The surface this nanobody covers belongs to a bacterial pyrroline-5-carboxylate reductase catalytic N-terminal domain-containing protein. It takes in a glycine-rich loop, a neighbouring loop bearing a phenylalanine and a proline, parts of several helices and an exposed strand.

Target sequence: MKLAFVGGTGPEGLGLAMRMALAGHEVAIGSRSTERGLEGATKVAEKVEGAKTSGGANAEVIPDADVVFLTFPYSGQEATLAALGSALDGKIVCNVVAPLEFQQGVGAVALNVPGNSALQESIKQLPNARIVSAFQNMSAEELQETEHPIDCDVLVCGRDVEAKQVVISLANQIQGVRGVDAGGPSQSRYVEMLTSLLININRKYKTQSSIKLVGLDGGH

Starting nanobody: EVQLVESGGGLVQPGGSLRLSCAASGFTFDDYAMSWVRQAPGKGLEWIGTISNGGSTDYNPSLKSLVTISRDNSKNTLYLQMNSLRAEDTATYYCAAGAAGFDTDEIEYLKYWGQGTTVTVSS

Predicted complex (target, then binder):
Amino acid sequence: MKLAFVGGTGPEGLGLAMRMALAGHEVAIGSRSTERGLEGATKVAEKVEGAKTSGGANAEVIPDADVVFLTFPYSGQEATLAALGSALDGKIVCNVVAPLEFQQGVGAVALNVPGNSALQESIKQLPNARIVSAFQNMSAEELQETEHPIDCDVLVCGRDVEAKQVVISLANQIQGVRGVDAGGPSQSRYVEMLTSLLININRKYKTQSSIKLVGLDGGH
Amino acid sequence: EVQLVESGGGLVQPGGSLRLSCAASGFTFDDYAMSWVRQAPGKGLEWIGTISNGGSTDYNPSLKSLVTISRDNSKNTLYLQMNSLRAEDTATYYCAAGAAGFDTDEIEYLKYWGQGTTVTVSS
Repeated sequence: MKLAFVGGTGPEGLGLAMRMALAGHEVAIGSRSTERGLEGATKVAEKVEGAKTSGGANAEVIPDADVVFLTFPYSGQEATLAALGSALDGKIVCNVVAPLEFQQGVGAVALNVPGNSALQESIKQLPNARIVSAFQNMSAEELQETEHPIDCDVLVCGRDVEAKQVVISLANQIQGVRGVDAGGPSQSRYVEMLTSLLININRKYKTQSSIKLVGLDGGH
Repeated sequence: EVQLVESGGGLVQPGGSLRLSCAASGFTFDDYAMSWVRQAPGKGLEWIGTISNGGSTDYNPSLKSLVTISRDNSKNTLYLQMNSLRAEDTATYYCAAGAAGFDTDEIEYLKYWGQGTTVTVSS
């Protein structure tokens, strides 16, 4: 498939793109400018031998994409989606955003999102896009260590059943990862909050932890 | 109750130097990339540069020879050293914080902003 990464030149976007390129997908790195996007594509090609990469401005990488990943921080969501507008109409969109901040004495703290979740806010803002959420619980550092499998479940939330199945299939192609249908858009707030919890656990134990759901069959 | 407070602005003669400071509170300073952004009168925002939470710097190429960004994590303070100032450097200078895992030169991603300090370069 051809996968586009909006705001994909940052460590989170690059890490996810590297994993998808390793699975054999074509990855298109989007940024504020064509030059920045091309720089991101070069980084993926340097990390993943034989990677099929391209780069451009965010709007340039979307038209040919089968799936569009939103790999920017929550603080940039409203403005970035407003700028893209109808370019995402009819597209399968994977929202990777985890709304959080860092507070002294506490560490990572999940934000109170007025629309309940970053996913639900993005659906409301772009109702003609097929938006699901996934991958919020994966660190940039772990994603970019492409020689190592990632032992983790990826929880996929959304109302569009076909879009969720596409994203679950993509998650299953990351070595060691299992995609799980976690229900409708309102479930995304819990999954988005896991990022803050895992960051705090990782800091306490000085490790990279993940989650797996015990008791799920390897369903067909 | 996140606060970013810039100081050190004022009137300076052409060719002069100025050091701006930004005092941060209400968040874990060490977890954020810190940026300087300026706005000349009647102009849009111009990214000056960013210092990562690990101390690596990235600068706007047009300003790189004129500026140096540093941070002191023990004092929760960001600095901007400006040299050889010109009239065109007259602007309001803002301190801003953004998440470390994302692009540093994307102004729309910057989460916390100071109120700015004004620098006027005039004879």

Every structure here, and every gain or loss in binding, is a computed estimate rather than a measurement. Residues are numbered sequentially along each chain, not by an antibody scheme, and all substitutions are in the binder. At the start, its CDR3 loop lies across the two target loops and nearby helices, while CDR1 meets the strand.

## Tyr109Leu

Is the Tyr109Leu candidate predicted to bind worse than the starting design?

Yes, worse, so the starting design stays. Tyr109 in CDR3 rests against the target's Phe72, Pro73 and Gly76, and its backbone hydrogen-bonds to Ser75. With leucine, no reliable bound arrangement emerges. A branched side chain probably cannot cover this patch as a flat ring does.

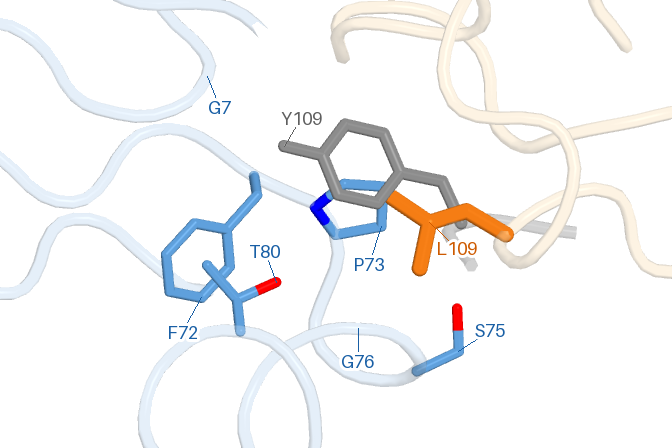
Tyr109Leu near target Phe72, Pro73 and Gly76, with the old side chain gray, the new one orange and target residues blue. Here and below, any dashes link polar atoms that lie close in one sampled model; the text follows the consensus of the predictions, so the two can differ.

## Phe102Asp

If Phe102Asp is made, does predicted binding suffer?

Yes, it suffers, and phenylalanine is kept. The binder's Phe102, in CDR3, nestles among the target's Glu12, Thr71, Phe72 and Pro73. The aspartate candidate cannot be placed with confidence, plausibly because it removes a broad nonpolar surface and brings a negative charge near that glutamate.

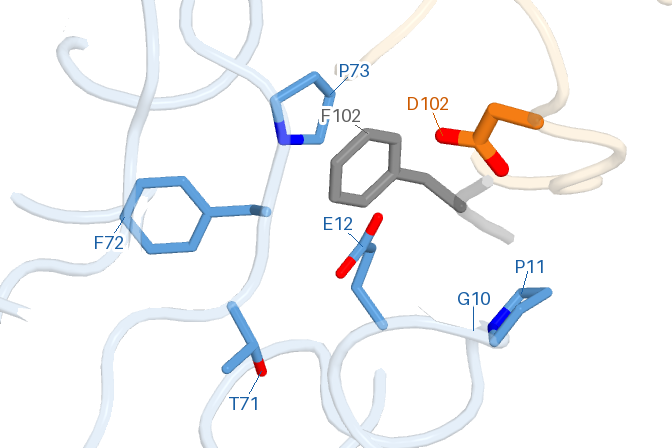
Phe102Asp, overlaid on the earlier pose, near target Glu12, Phe72 and Pro73.

## Glu108Asp

Does Glu108Asp retain, exceed or fall short of the starting design's predicted binding?

It far exceeds it and becomes the best design so far. Either acid at this CDR3 position touches the target's helical Ala79, though aspartate is one carbon shorter. Elsewhere, binder Asp103 gains contact with target Gly7 and a hydrogen bond to the Thr9 backbone, while binder Thr28 trades a hydrogen bond with target Gln104 for packing. The shorter side chain may help the loop settle, but these modest changes do not fully explain so large a gain.

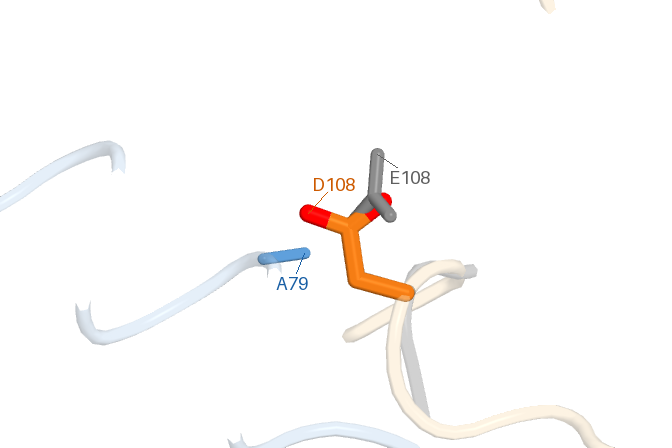
Glu108Asp beside target Ala79.

## Asp31Tyr, Asp105Tyr and Asp108His

Is a candidate with Asp31Tyr, Asp105Tyr and Asp108His expected to bind worse than the best design so far?

Yes, far worse, and it is dropped. Asp31 in CDR1 forms a salt bridge with target Arg203. In CDR3, Asp105 forms another with target Arg36, and Asp108 touches target Ala79. With bulky rings replacing these small acids, no convincing complex forms in the model. Lost charge pairing is a likely cause, though no single substitution can be blamed.

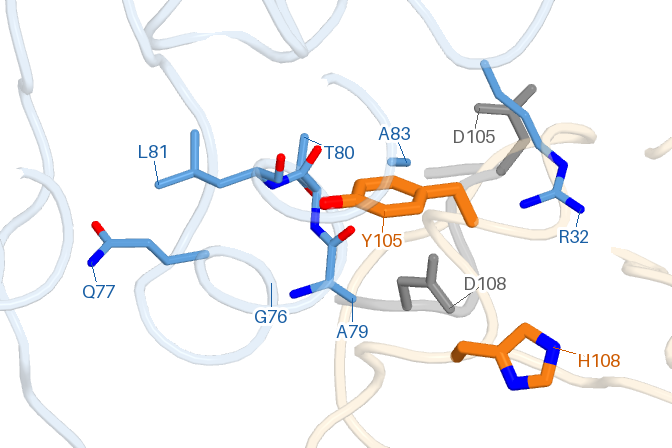
Asp105Tyr and Asp108His, overlaid on the earlier pose, near target Arg32, Ala79 and Thr80.

## Asp103Ala

Would Asp103Ala harm predicted binding?

No, it improves it, and alanine is carried forward. Asp103 in CDR3 hydrogen-bonds to the target's Thr9, Gly10 and Ser31, whereas alanine only grazes the glycine-rich loop. Meanwhile, the binder's framework Trp47 comes against target Arg36, and binder Glu106 gains a hydrogen bond to the backbone of target Arg32. Stripping water from a carboxylate here may cost more than its hydrogen bonds repay.

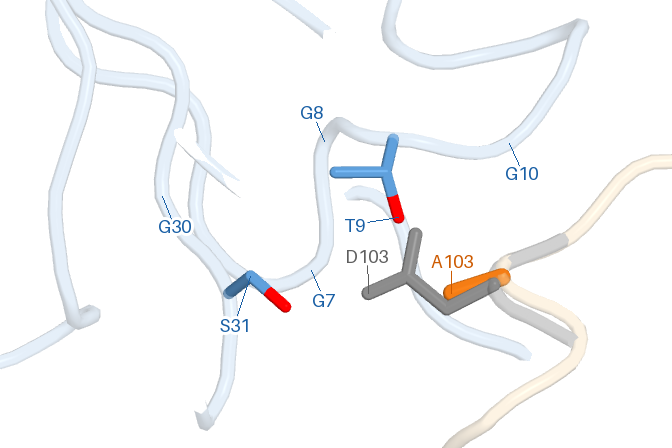
Asp103Ala beside target Gly7, Thr9, Gly10 and Ser31.

## Gly101Ala

Does Gly101Ala match, beat or trail the best design so far in computed binding?

It trails, so the substitution is not adopted here. Glycine and alanine at this CDR3 position make the same backbone-to-backbone hydrogen bond with target Glu12, and binder Tyr109 even gains contact with target Gly7. The contacts do not explain the loss.

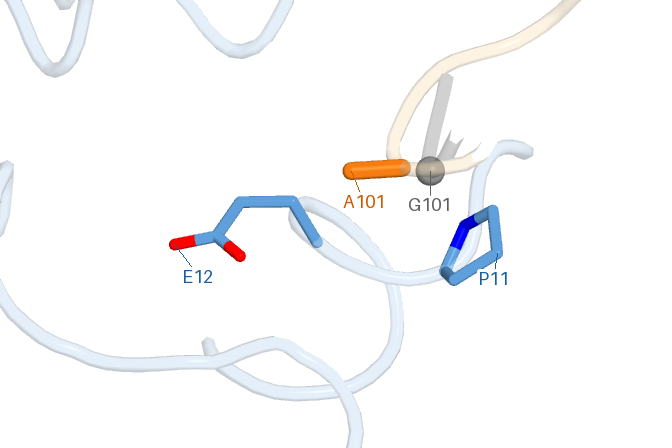
Gly101Ala beside target Pro11 and Glu12.

## Phe102Leu

Is Phe102Leu a weaker predicted binder than the best design so far?

Yes, much weaker, and phenylalanine stays. Its ring fits against the target's Glu12, Thr71, Phe72 and Pro73, while the leucine candidate finds no dependable position. Since leucine is also hydrophobic, the site appears to need the size and flatness of a ring as well.

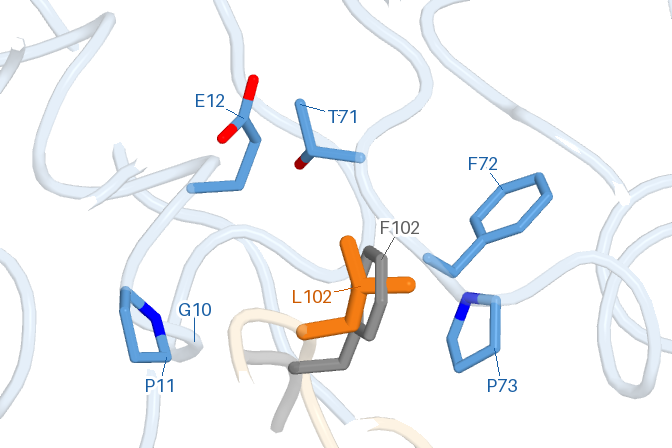
Phe102Leu among target Glu12, Thr71, Phe72 and Pro73.

## Asp58Leu, Ala103Thr and Tyr109Thr

If Asp58Leu, Ala103Thr and Tyr109Thr are made together, does modelled binding suffer?

Yes, greatly, and none is kept. Asp58 in CDR2 forms a salt bridge with target Arg36, binder Ala103 skims the glycine-rich loop, and binder Tyr109 covers target Phe72, Pro73 and Gly76. The candidate's placement is too uncertain to assign new contacts. The lost charge, the added bulk beside the loop and the missing ring could each contribute.

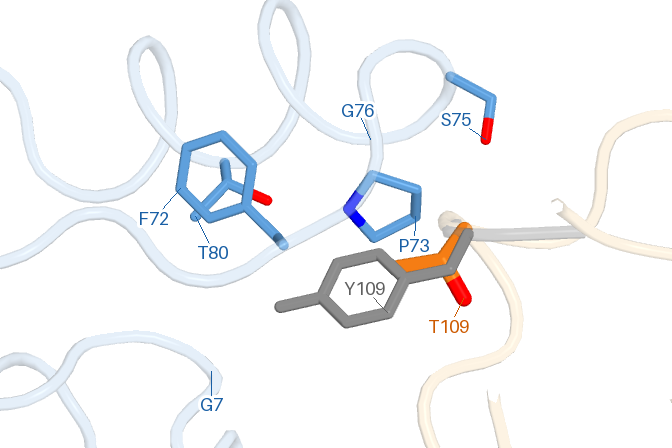
Tyr109Thr, overlaid on the earlier pose, near target Phe72, Pro73 and Gly76.

## Asp31Thr, Gly101Lys and Asp108Tyr

With Asp31Thr, Gly101Lys and Asp108Tyr, does predicted binding hold, rise or fall?

It falls sharply, leaving the best design so far unchanged. The substitutions remove the acid paired with target Arg203, add a long side chain where the binder's backbone meets target Glu12, and put a large ring at the position facing target Ala79. No trustworthy pose results. Crowding and lost charge pairing are both plausible, but their effects cannot be separated.

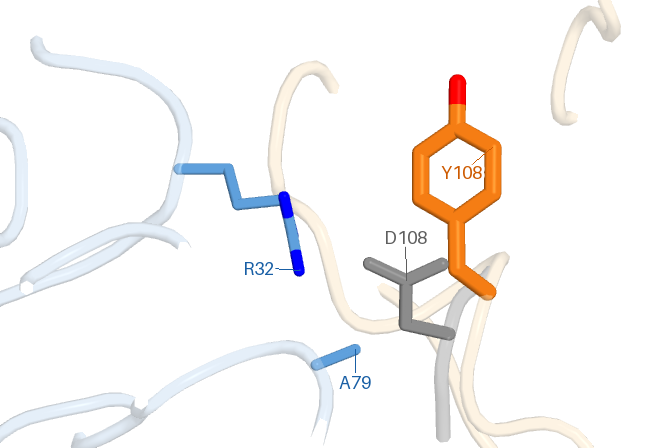
Asp108Tyr, overlaid on the earlier pose, near target Arg32 and Ala79.

## Asp31Tyr

Is Asp31Tyr alone predicted to bind worse than the best design so far?

Yes, worse, so aspartate remains. Binder Asp31 leans on the target's Phe102 and pairs with its Arg203. Tyrosine touches both and hydrogen-bonds to the arginine, and binder Tyr109 gains contact with target Gly7. Extra packing and a neutral hydrogen bond apparently do not make up for the salt bridge.

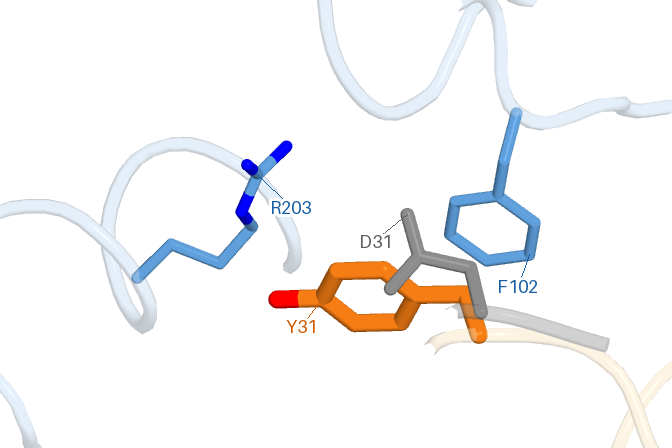
Asp31Tyr beside target Phe102 and Arg203.

## Gly101Ala, Glu106Asp and Tyr109Phe

Would combining Gly101Ala, Glu106Asp and Tyr109Phe weaken computed binding?

No, it strengthens it, and these CDR3 substitutions are all carried forward. Binder Ala101 keeps the backbone hydrogen bond to target Glu12. Asp106 still lies against target Arg32, with a salt bridge replacing glutamate's hydrogen bond to that residue's backbone. Phe109 preserves tyrosine's contacts and also touches target Gly7, suggesting that the hydroxyl is dispensable. Elsewhere, binder Asp105 gains a hydrogen bond to target Thr9, while binder Asp58 comes near the like charge of target Glu39.

No substitution can take sole credit. Gly101Ala alone lowers predicted binding, so it may simply be tolerated in this company.

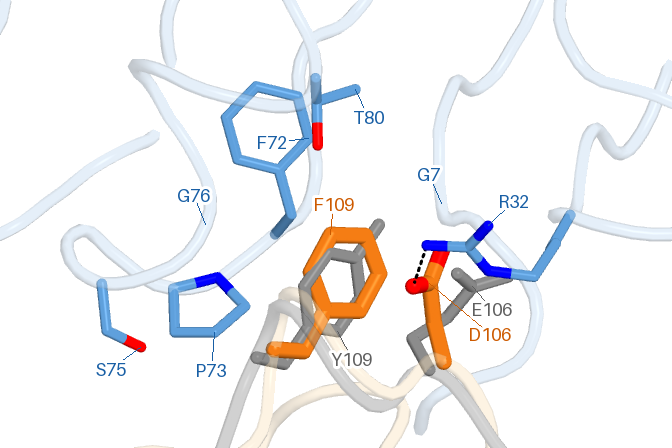
Tyr109Phe and Glu106Asp near target Arg32, Phe72 and Pro73.

## Asp105Gln

Does Asp105Gln retain, exceed or fall short of the predicted binding of the best design so far?

It falls far short and is discarded. Asp105 in CDR3 lies against target Arg36, forms a salt bridge with it and hydrogen-bonds to target Thr9. With glutamine, the model settles on no clear binding arrangement. Glutamine can hydrogen-bond but is longer and neutral, so charge, short reach or both seem to matter.

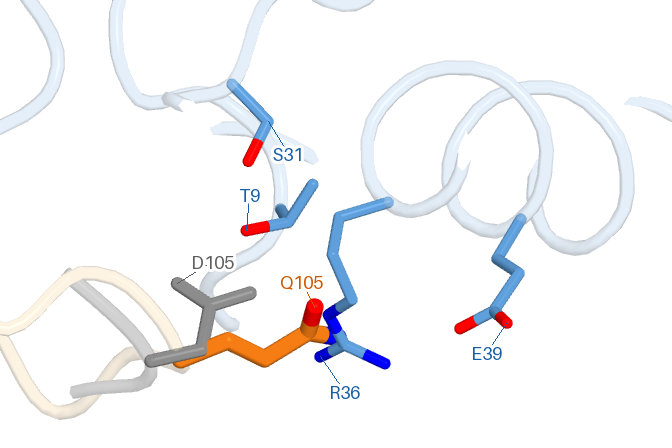
Asp105Gln, overlaid on the earlier pose, near target Thr9 and Arg36.

## Asp31Ile, Tyr32Val and Tyr112His

Is a candidate carrying Asp31Ile, Tyr32Val and Tyr112His expected to bind worse than the best design so far?

Yes, by a wide margin, and it is set aside. In CDR1, Ile31 touches the target's Phe102, Gly107, Ala108 and Arg203 but cannot form aspartate's salt bridge. Val32 still meets target Phe102 but lacks tyrosine's hydrogen bond to its backbone. In CDR3, Tyr112 hydrogen-bonds to target Glu101, whereas histidine finds no lasting partner.

The whole binder shifts. Its Thr28 makes new hydrogen bonds, but its Ala101 and Asp108 lose hold of target Glu12 and Ala79. The original polar contacts may together keep the nanobody aligned.

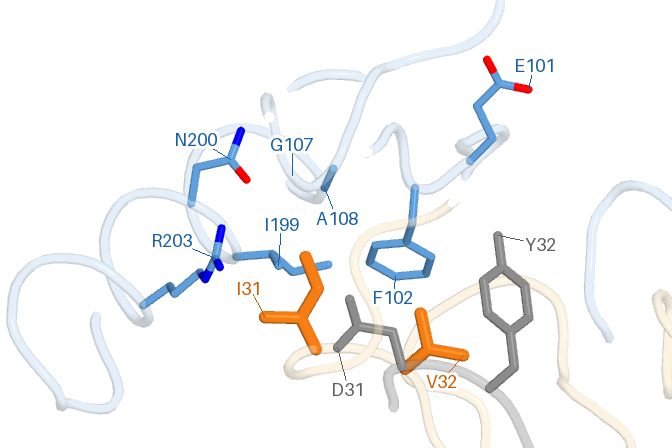
Asp31Ile and Tyr32Val near target Glu101, Phe102 and Arg203.

## Phe102Thr

If Phe102Thr is made, does predicted binding suffer?

Yes, severely, so the binder keeps Phe102. The ring's snug fit against target Glu12, Thr71, Phe72 and Pro73 gives way to an uncertain placement. Threonine is probably too small to span this site, which fits the poor showing of aspartate and leucine.

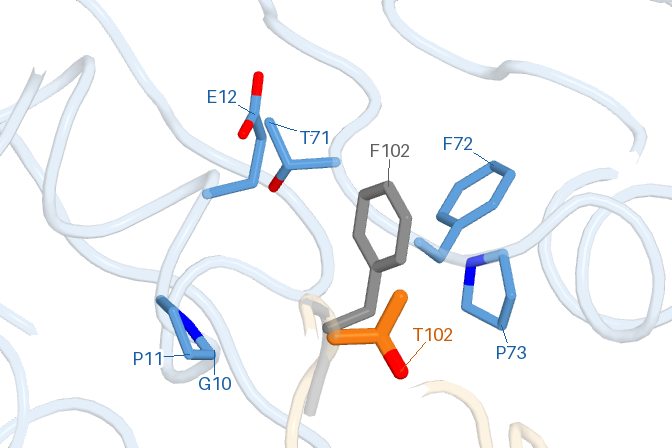
Phe102Thr among target Glu12, Thr71, Phe72 and Pro73.

## Asp31Met, Phe102His and Lys111Gln

Does a candidate with Asp31Met, Phe102His and Lys111Gln match, beat or trail the best design so far in modelled binding?

It trails and is not kept. Binder Met31 still touches target Phe102, and Gln111 in CDR3 still touches target Ser75, but the salt bridges to target Arg203 and Glu101 are gone. Binder His102 keeps most of phenylalanine's packing and hydrogen-bonds to the backbone of target Thr71. Binder Thr28 rearranges along the strand, and binder Asp105 loses its bond to target Thr9. Histidine's fit supports a preference for rings, though its share of the loss is unknown.

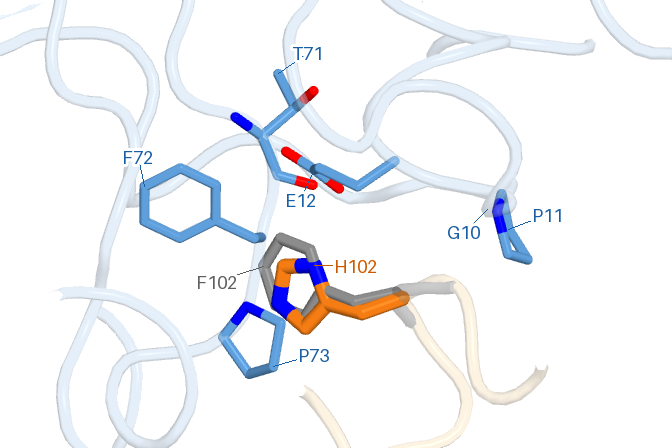
Phe102His among target Glu12, Thr71, Phe72 and Pro73.

## Phe109Thr

Is Phe109Thr predicted to bind worse than the best design so far?

Yes, far worse, and phenylalanine stays. Threonine keeps contact with target Pro73 and Gly76 and the backbone hydrogen bond to Ser75, but no longer reaches Gly7 or Phe72. Binder Asp105 also loses its bond to target Thr9. Together with the leucine result, this suggests that the patch needs a broad aromatic face.

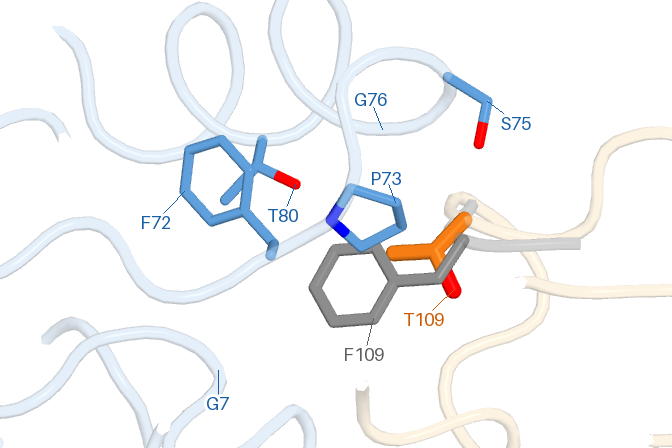
Phe109Thr near target Gly7, Phe72, Pro73 and Gly76.

## What does this target want from a binder?

The best design overall carries Gly101Ala, Asp103Ala, Glu106Asp, Glu108Asp and Tyr109Phe. Its interface is modelled with confidence, and it is predicted to bind far better than the start.

Its sequence: EVQLVESGGGLVQPGGSLRLSCAASGFTFDDYAMSWVRQAPGKGLEWIGTISNGGSTDYNPSLKSLVTISRDNSKNTLYLQMNSLRAEDTATYYCAAGAAAFATDDIDFLKYWGQGTTVTVSS

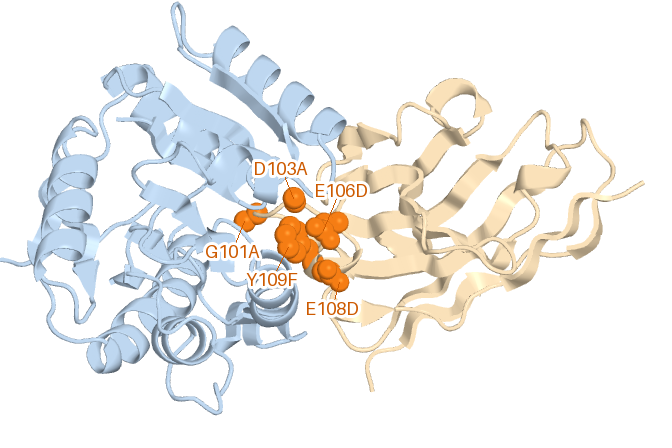
The whole final complex, with the target pale blue, the binder pale orange and side chains that differ from the start as orange spheres.

The predictions favor aromatic rings at binder positions 102 and 109, both lying against the target's Phe72 and Pro73. Phenylalanine serves at both, and tyrosine also fits at 109.

Around these rings, they favor short acids facing the target's arginines: binder Asp31 with Arg203, Asp58 and Asp105 with Arg36, and Asp106 and Asp108, in the final model, with Arg32. Single substitutions support this at 31, 105 and 108. Beside the glycine-rich loop, however, position 103 does better with a small, neutral alanine. Along the target's strand, binder Tyr32, Lys111 and Tyr112 supply hydrogen bonds and a salt bridge that look worth keeping, although they are changed only in combinations.

The predictions argue against non-aromatic side chains at 102 or 109, against trading salt bridges for neutral bulk, and against assuming that more contacts make a better design.